# Side-chain chemistry for a minibinder against NusB

This site on NusB, a transcription antitermination protein from a Chloroflexota bacterium, poses a mixed chemical problem. Greasy and aromatic side chains lie among charged groups and exposed backbone, so a binder has to cover the nonpolar surface without stranding polar atoms that would otherwise bond to water. All structures and binding effects here are computed, not measured.

Target sequence: MLLSPTYLPKDCMPTKARLKPRTLAVRVLYELSQTDHTIDAVLANHFAYPRLSDTDDDDDGSGVVSPQHQEFIRTLVTAALNNRHTLDALIIDLAPNVPLSDMPLLQRVVLQLAIAEMRYMGQGRGDYKLIINAAVEITRAYVGDTPARFVNGVLGTVALRYPESRNPSAR

Starting binder sequence: MEPNYKIFLKFAKDQGYRRMQSPNMNAEGEKAFIDDLVKIAKTNFPEHAEEILKELEKLAKEFLEVIEKRKQ

Structure prediction before any mutation:
Amino acid sequence: MLLSPTYLPKDCMPTKARLKPRTLAVRVLYELSQTDHTIDAVLANHFAYPRLSDTDDDDDGSGVVSPQHQEFIRTLVTAALNNRHTLDALIIDLAPNVPLSDMPLLQRVVLQLAIAEMRYMGQGRGDYKLIINAAVEITRAYVGDTPARFVNGVLGTVALRYPESRNPSAR
Amino acid sequence: MEPNYKIFLKFAKDQGYRRMQSPNMNAEGEKAFIDDLVKIAKTNFPEHAEEILKELEKLAKEFLEVIEKRKQ
């Protein structure tokens, strides 16, 4: 029997509502993966200046990052960095026909963050769906449709290999 | 709703200008940044690739100017 939204924990939000903190985490890890910048410096910069370009491309004012989102982003990026070699090894194993050198770094960063969230951050039931949907949407926006379908397939396989943990308090 | 190539270009510009403000910027990292974005532009946004590549060339020139000034 499929669970309806009325049976889910109240902190289980629609995928689009949780896209902003994961998108910012992608921007942070992308910079960290290509520089020798420290995590503290990169996070402080992104939190203080969420939008550096003052061009006519301005969005609707995604400029304020709540303390809750700042802590989430820090935790997620740290988990990905601490497990970088394991994450890359898993990506290689799950996509044996795609050398990492042929995969755009931005796409790889999205996979690293999503897998790190699925495996290393305590999540309740249904959180894998939210994580995967966000990763697919970010990949579609930044990299393209074909990479987004690839990301969906890889993360689906991760979900099967590492099933969601039960939340003991949620029954 | 913005077209996807404009969302990508905003990402590229934002990343580029943040990197230019860091005292730890180096040529190898900035080249890797530009090369990755060029790969995405050519592969996934071919109808807009010329426009995107012109903007990435501007970013690359600005990186070189910052790096040259720091050599002193």

The 72-residue binder meets the target with two helices and some loop residues. Every mutation is in the binder, and each mutant is built on and compared with the reference, the best design so far.

## Leucine in place of Glu2, methionine in place of Ile7

Applied together, these mutations are predicted to be neutral for binding. Leucine removes a loop charge near the target's like-charged Asp57 but finds no steady partner. In the first helix, methionine rests on the target's Tyr142 as isoleucine does. Binder Arg18 also gains a hydrogen bond to target His46, but neither mutation is kept.

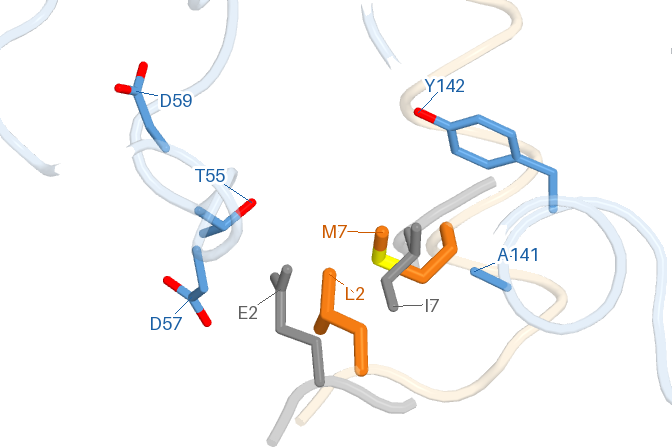
Leu2 and Met7 with target Asp57 and Tyr142; old side chains are gray, new ones orange and target residues blue. Dashes in these pictures mark polar contacts in a single prediction; some don't hold up in repeat predictions, and the text doesn't count them.

## Tyrosine in place of Lys13

With tyrosine here, binding should stay about the same. Neither side chain at this first-helix position holds a steady contact with the target, so the ring apparently has nothing to cover. Lysine stays.

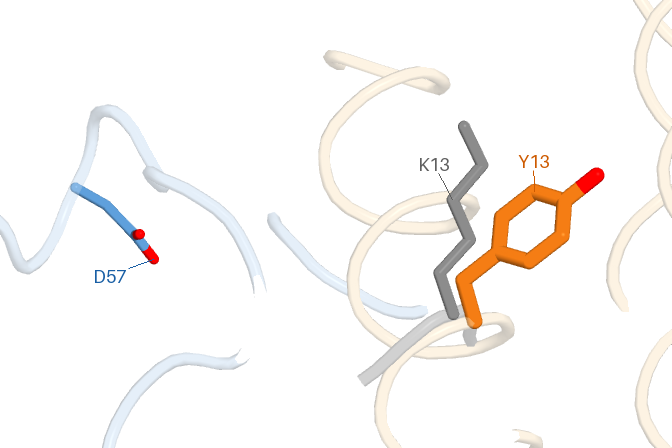
Tyrosine in place of Lys13, with target Asp57.

## Tyrosine in place of Arg18

The Tyr18 mutant is expected to gain affinity. Arginine, in the first helix, already hydrogen-bonds to the target's Asn45 and the backbone of Asn45, Tyr49 and Pro50, and lies against His46 and Leu52. Tyrosine keeps the Tyr49 and Pro50 bonds, reaches Asn45 through its own backbone, and nestles among Asn45, His46, Tyr49 and Arg51.

A rigid ring with a hydroxyl plausibly suits this loop edge by supplying both packing and hydrogen bonding. Binder Asp14 also gains a salt bridge to target Arg27, while binder Lys10 bonds to the target's Arg51 backbone, despite nearing Arg27's like charge. This becomes the reference.

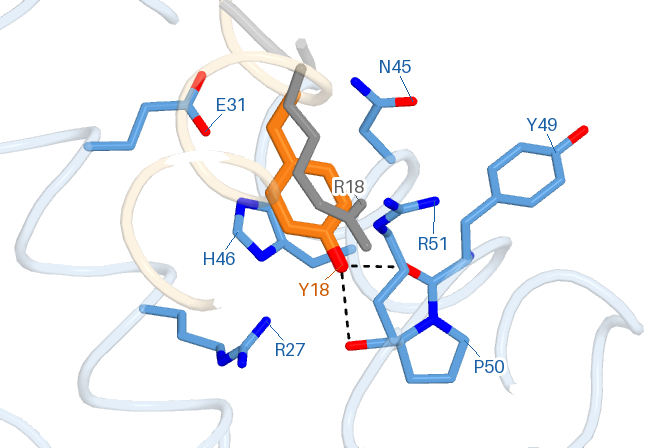
Tyrosine in place of Arg18, with target Asn45, His46, Tyr49, Pro50 and Arg51.

## Lysine in place of Thr43

Between the reference and the Lys43 mutant, the predicted better binder is the reference, by far. Threonine, in the second helix, has no steady target contact, yet the mutant yields no reliable bound structure. The contacts do not explain this.

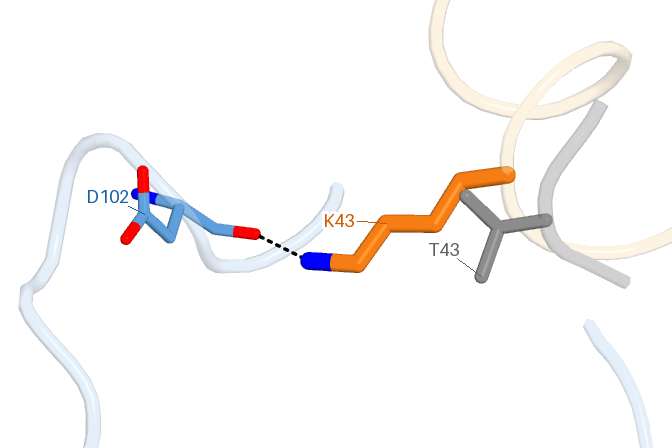
Lysine in place of Thr43, overlaid on the reference pose, with target Asp102.

## Glutamine in place of Asn4, glutamate in place of Asp36

This pair is predicted to be detrimental to binding. Asn4, in the first helix, only grazes the target, whereas glutamine hydrogen-bonds to its Asp145. In the second helix, glutamate keeps aspartate's contacts with target Leu105 but loses the hydrogen bond to Tyr30. Binder Lys39 and Ile40 also slip off target Pro104 and Leu106, respectively. The longer acid may fit poorly, though the pair cannot separate the effects. Both are dropped.

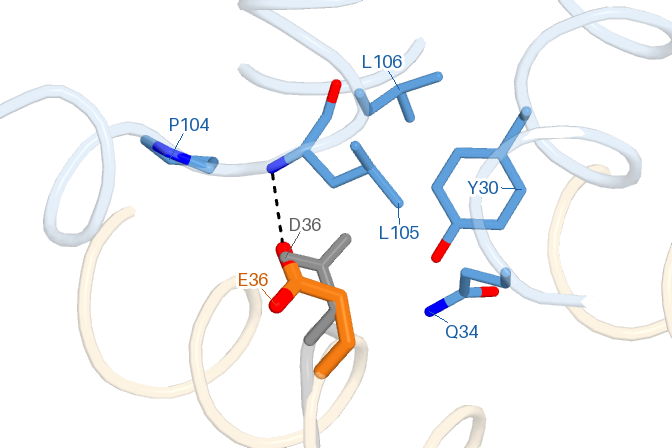
Glutamate in place of Asp36, with target Tyr30, Pro104, Leu105 and Leu106.

## Asparagine in place of Gln21

When this amide is shortened, binding should remain much as it is. Glutamine, late in the first helix, leans on the target's Asn45, and asparagine loses that contact, which therefore seems to contribute little. The reference stands.

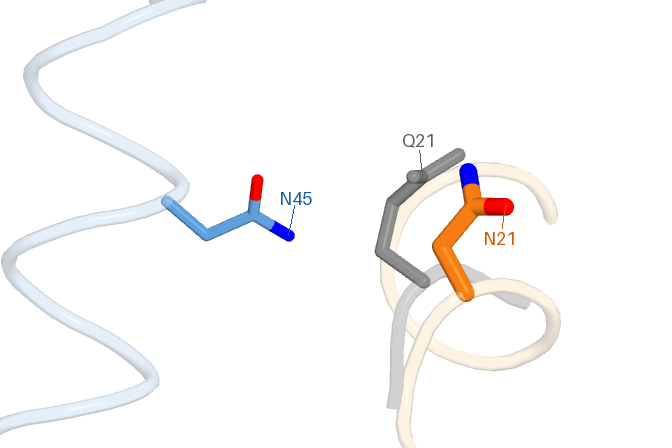
Asparagine in place of Gln21, with target Asn45.

## Arginine in place of Phe45

The Arg45 mutant is expected to lose a great deal of affinity. Phenylalanine reaches from a binder loop onto the target's Val143, while arginine leaves no dependable docked arrangement. A charge is probably a poor cover for this greasy spot, and the ring may also support the binder's fold.

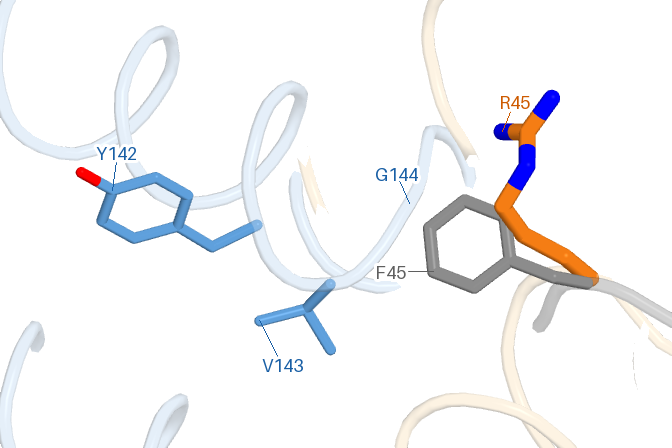
Arginine in place of Phe45, overlaid on the reference pose, with target Tyr142, Val143 and Gly144.

## Arginine in place of Phe8

Of the reference and the Arg8 mutant, the reference is computed to bind far better. In the first helix, phenylalanine only brushes the target's Ala141 and Tyr142. Arginine bonds to target Asn45 and the Tyr49 backbone and touches Leu52, but with the binder docked differently. Those bonds are therefore no addition to the old interface, which the ring may help hold in shape.

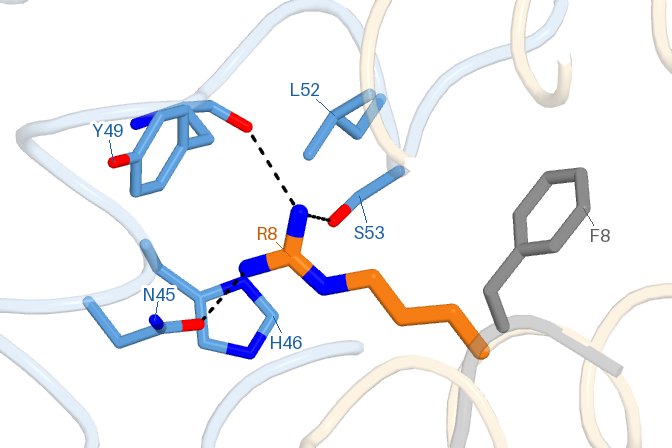
Arginine in place of Phe8, with the old binder laid onto the new pose, and target Asn45, Tyr49 and Leu52.

## Glutamate in place of Lys10

Applied to this binder, glutamate is predicted to hurt binding. It removes a first-helix charge near the target's like-charged Arg27 and makes a salt bridge with Arg51, but gives up lysine's bond to the Arg51 backbone. Binder Tyr17, Lys39 and Asn44 also lose packing on target Arg51, Pro104 and Pro147, respectively. The new ion pair apparently cannot repay these losses.

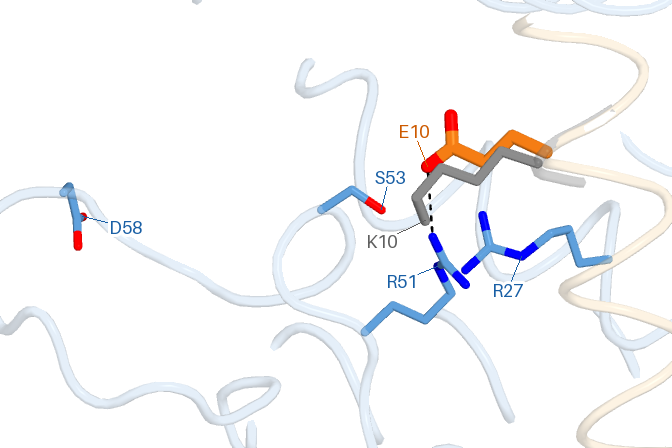
Glutamate in place of Lys10, with target Arg27 and Arg51.

## Isoleucine in place of Lys10

With isoleucine at the same position, binding should weaken. It merely skims the target's Ser53, and binder Gln21 comes off target Asn45. Both replacements remove the repulsion, yet neither can donate a side-chain hydrogen bond, which suggests that lysine's reach and amine outweigh its awkward charge. Lysine stays.

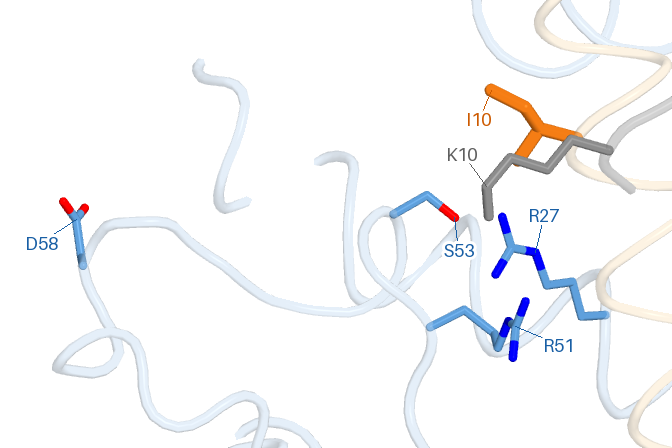
Isoleucine in place of Lys10, with target Arg27, Arg51 and Ser53.

## Asparagine in place of Phe33

The Asn33 mutant is expected to lose much of its affinity. Phenylalanine, in the second helix, lies against the target's Tyr30, and without it no convincing complex emerges. A small polar amide probably cannot replace that ring-to-ring packing.

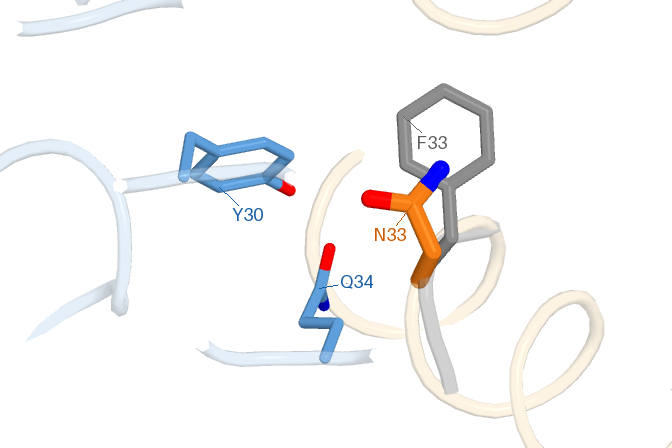
Asparagine in place of Phe33, overlaid on the reference pose, with target Tyr30 and Gln34.

## Methionine in place of Asn44

Between the reference and the Met44 mutant, the prediction strongly favors the reference. Both second-helix side chains touch the target's Val143 and Pro147, but only asparagine bonds to the Val143 backbone. Elsewhere, binder Ser22 leaves target His37 and Lys10 loses its backbone partner, although Gln21 picks up target Tyr49. The longer side chain may be shifting the whole binder.

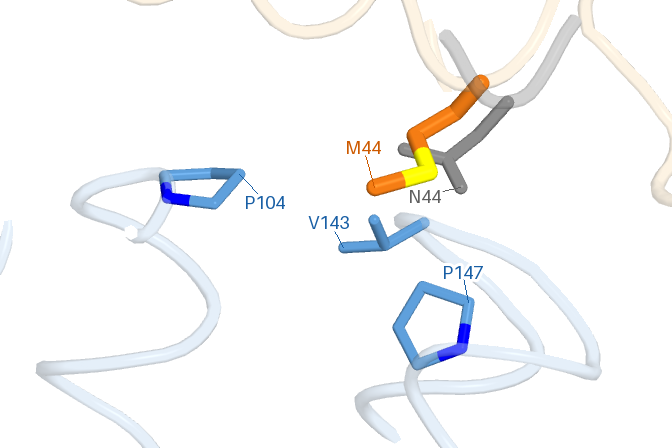
Methionine in place of Asn44, with target Val143 and Pro147.

## Phenylalanine in place of Tyr17

This mutation is predicted to be beneficial for binding. Either ring, projecting from the first helix, packs against the target's Tyr49 and Arg51, so the contacts do not explain the gain. Possibly the hydroxyl costs something to pull out of water and earns no bond in return. This is the new reference.

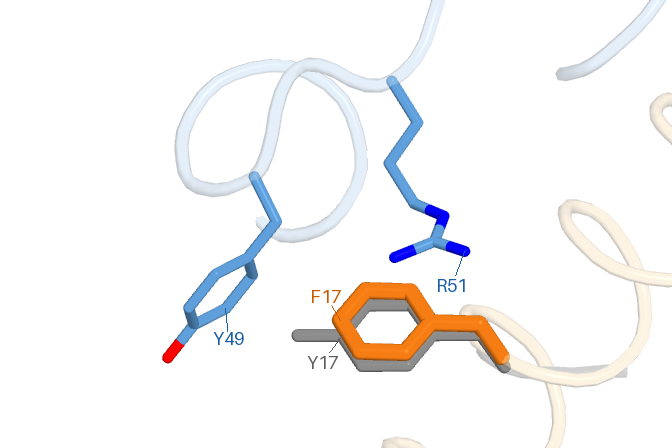
Phenylalanine in place of Tyr17, with target Tyr49 and Arg51.

## Glutamine in place of Asn4, leucine in place of Met25

When both mutations are applied, binding should strengthen. Asparagine scarcely reaches the target's Ala141, while the longer glutamine again hydrogen-bonds to Asp145. Loop position 25 has no steady target contact either way. The new bond is a plausible contributor, but glutamine is never tested alone, and leucine could act through the binder's own structure. Both enter the reference.

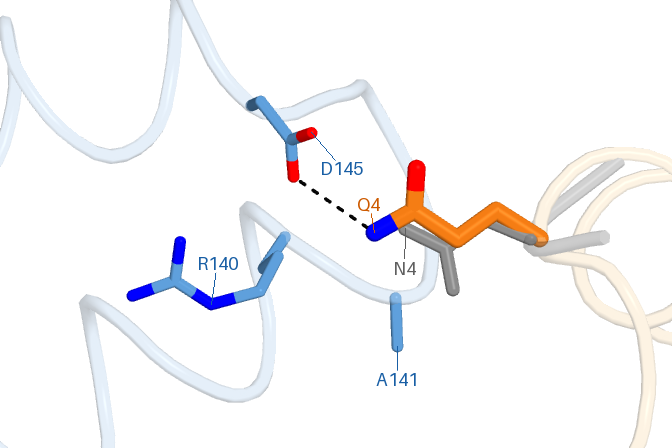
Glutamine in place of Asn4, with target Arg140, Ala141 and Asp145.

## Serine in place of Asn44

The Ser44 mutant is expected to roughly keep the reference's affinity. In this reference, asparagine packs against the target's Val143 and Pro147. Serine trades that for a bond to the Val143 backbone, and binder Phe45 loses touch with Val143. Set beside methionine, this suggests the position suits small polar side chains. Asparagine stays.

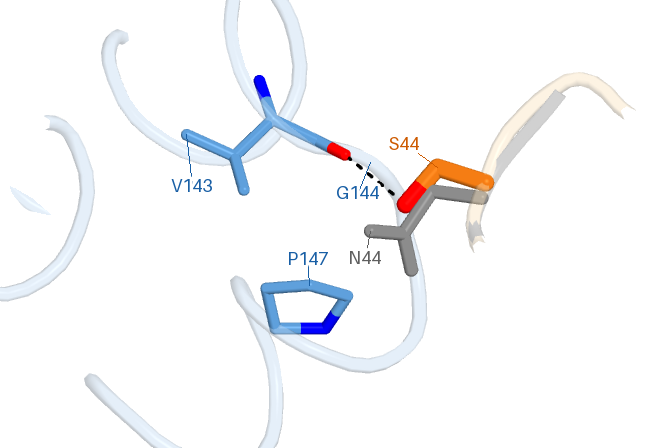
Serine in place of Asn44, with target Val143, Gly144 and Pro147.

## Glutamate in place of Asp14

Of the reference and the Glu14 mutant, neither is predicted to bind clearly better. Aspartate, in the first helix, packs and forms salt bridges with the target's Arg27 and Arg51, while glutamate keeps only the Arg27 bridge. Binder Lys10 loses both its repulsion with Arg27 and its backbone bond. These changes may offset each other, and that bond is evidently not indispensable. Aspartate stays.

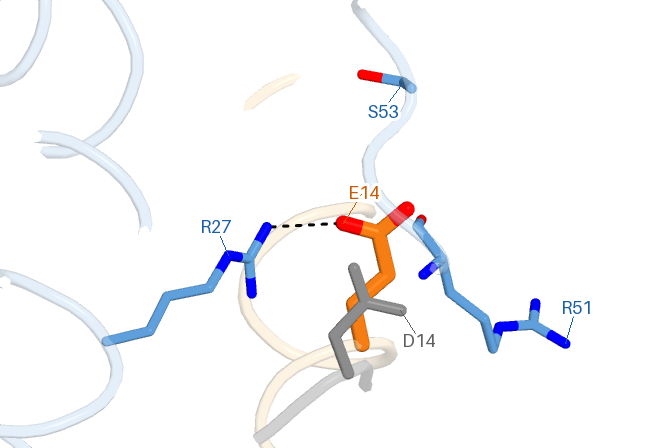
Glutamate in place of Asp14, with target Arg27 and Arg51.

## Glutamate in place of Phe11, phenylalanine in place of Ile40

Together, these mutations are predicted to be severely detrimental. Phe11, in the first helix, sits among the target's Arg27, Tyr30, Leu106 and Tyr142, and Ile40, in the second, covers Pro104, Leu106 and Val143. The mutant has no trustworthy binding mode. Burying an acid or crowding in a ring could each be responsible.

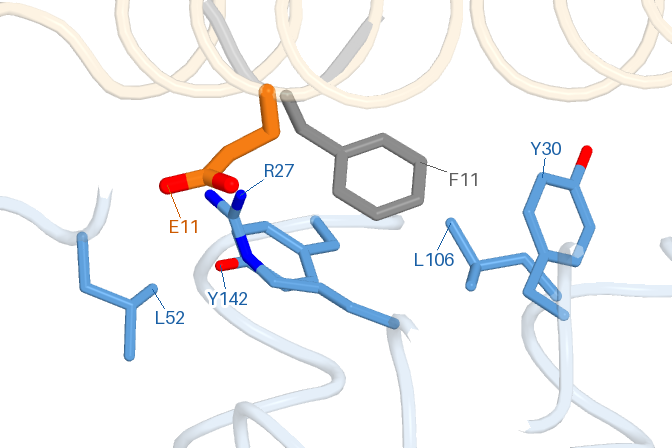
Glutamate in place of Phe11, overlaid on the reference pose, with target Arg27, Tyr30, Leu106 and Tyr142.

## Glutamate in place of Arg19

When this charge is reversed, binding should weaken sharply. Arginine, in the first helix, lies along the target's Glu31 and Gln34 and hydrogen-bonds to Gln34. With glutamate, no reliable complex is found, plausibly because it brings a negative charge toward Glu31 and cannot donate the bond.

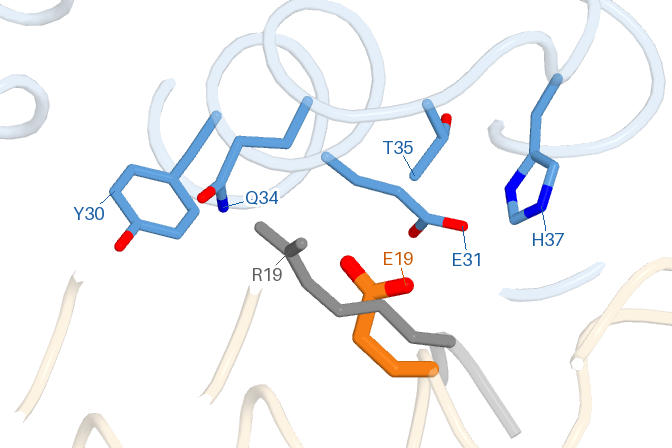
Glutamate in place of Arg19, with target Glu31 and Gln34.

## What the predictions favor

The best design carries Gln4, Phe17, Tyr18 and Leu25. It is predicted to bind far better than the start, with a confidently modelled interface.

Final binder sequence: MEPQYKIFLKFAKDQGFYRMQSPNLNAEGEKAFIDDLVKIAKTNFPEHAEEILKELEKLAKEFLEVIEKRKQ

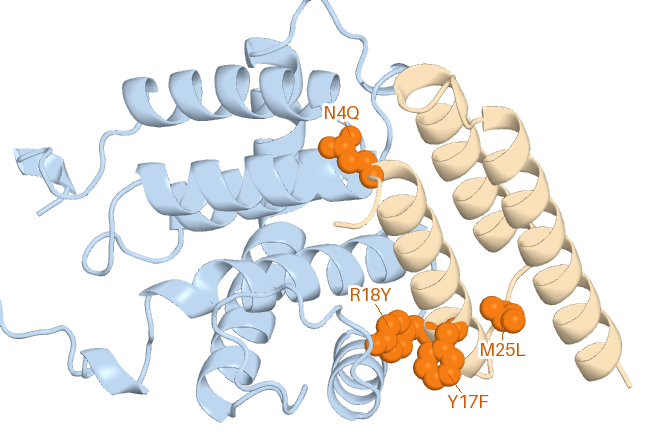
The final complex, with the target pale blue, the binder pale orange and the changed side chains as orange spheres.

The predictions favor hydrophobic cover over the target's Tyr30, Leu106, Tyr142 and Val143, supplied by binder Phe11, Phe33, Ile40 and Phe45, with Phe8 at the margin. Against the target's Tyr49 to Arg51 loop, they favor rings: phenylalanine at binder position 17 and tyrosine, which also bonds to backbone, at 18.

Around that packing, the binder does best with lysine at 10, an acid at 14 facing target Arg27, arginine at 19 beside target Glu31 and Gln34, and a small polar residue at 44. Aspartate at 36 and glutamine at 4 look suitable, though only paired mutations test them.

Avoid swapping the binder's phenylalanines for charged or small polar residues, putting lysine at 43 or methionine at 44, and reversing the charge at 10 or 19. In these models, a new salt bridge or hydrogen bond is no gain when the surrounding interface loosens to make it.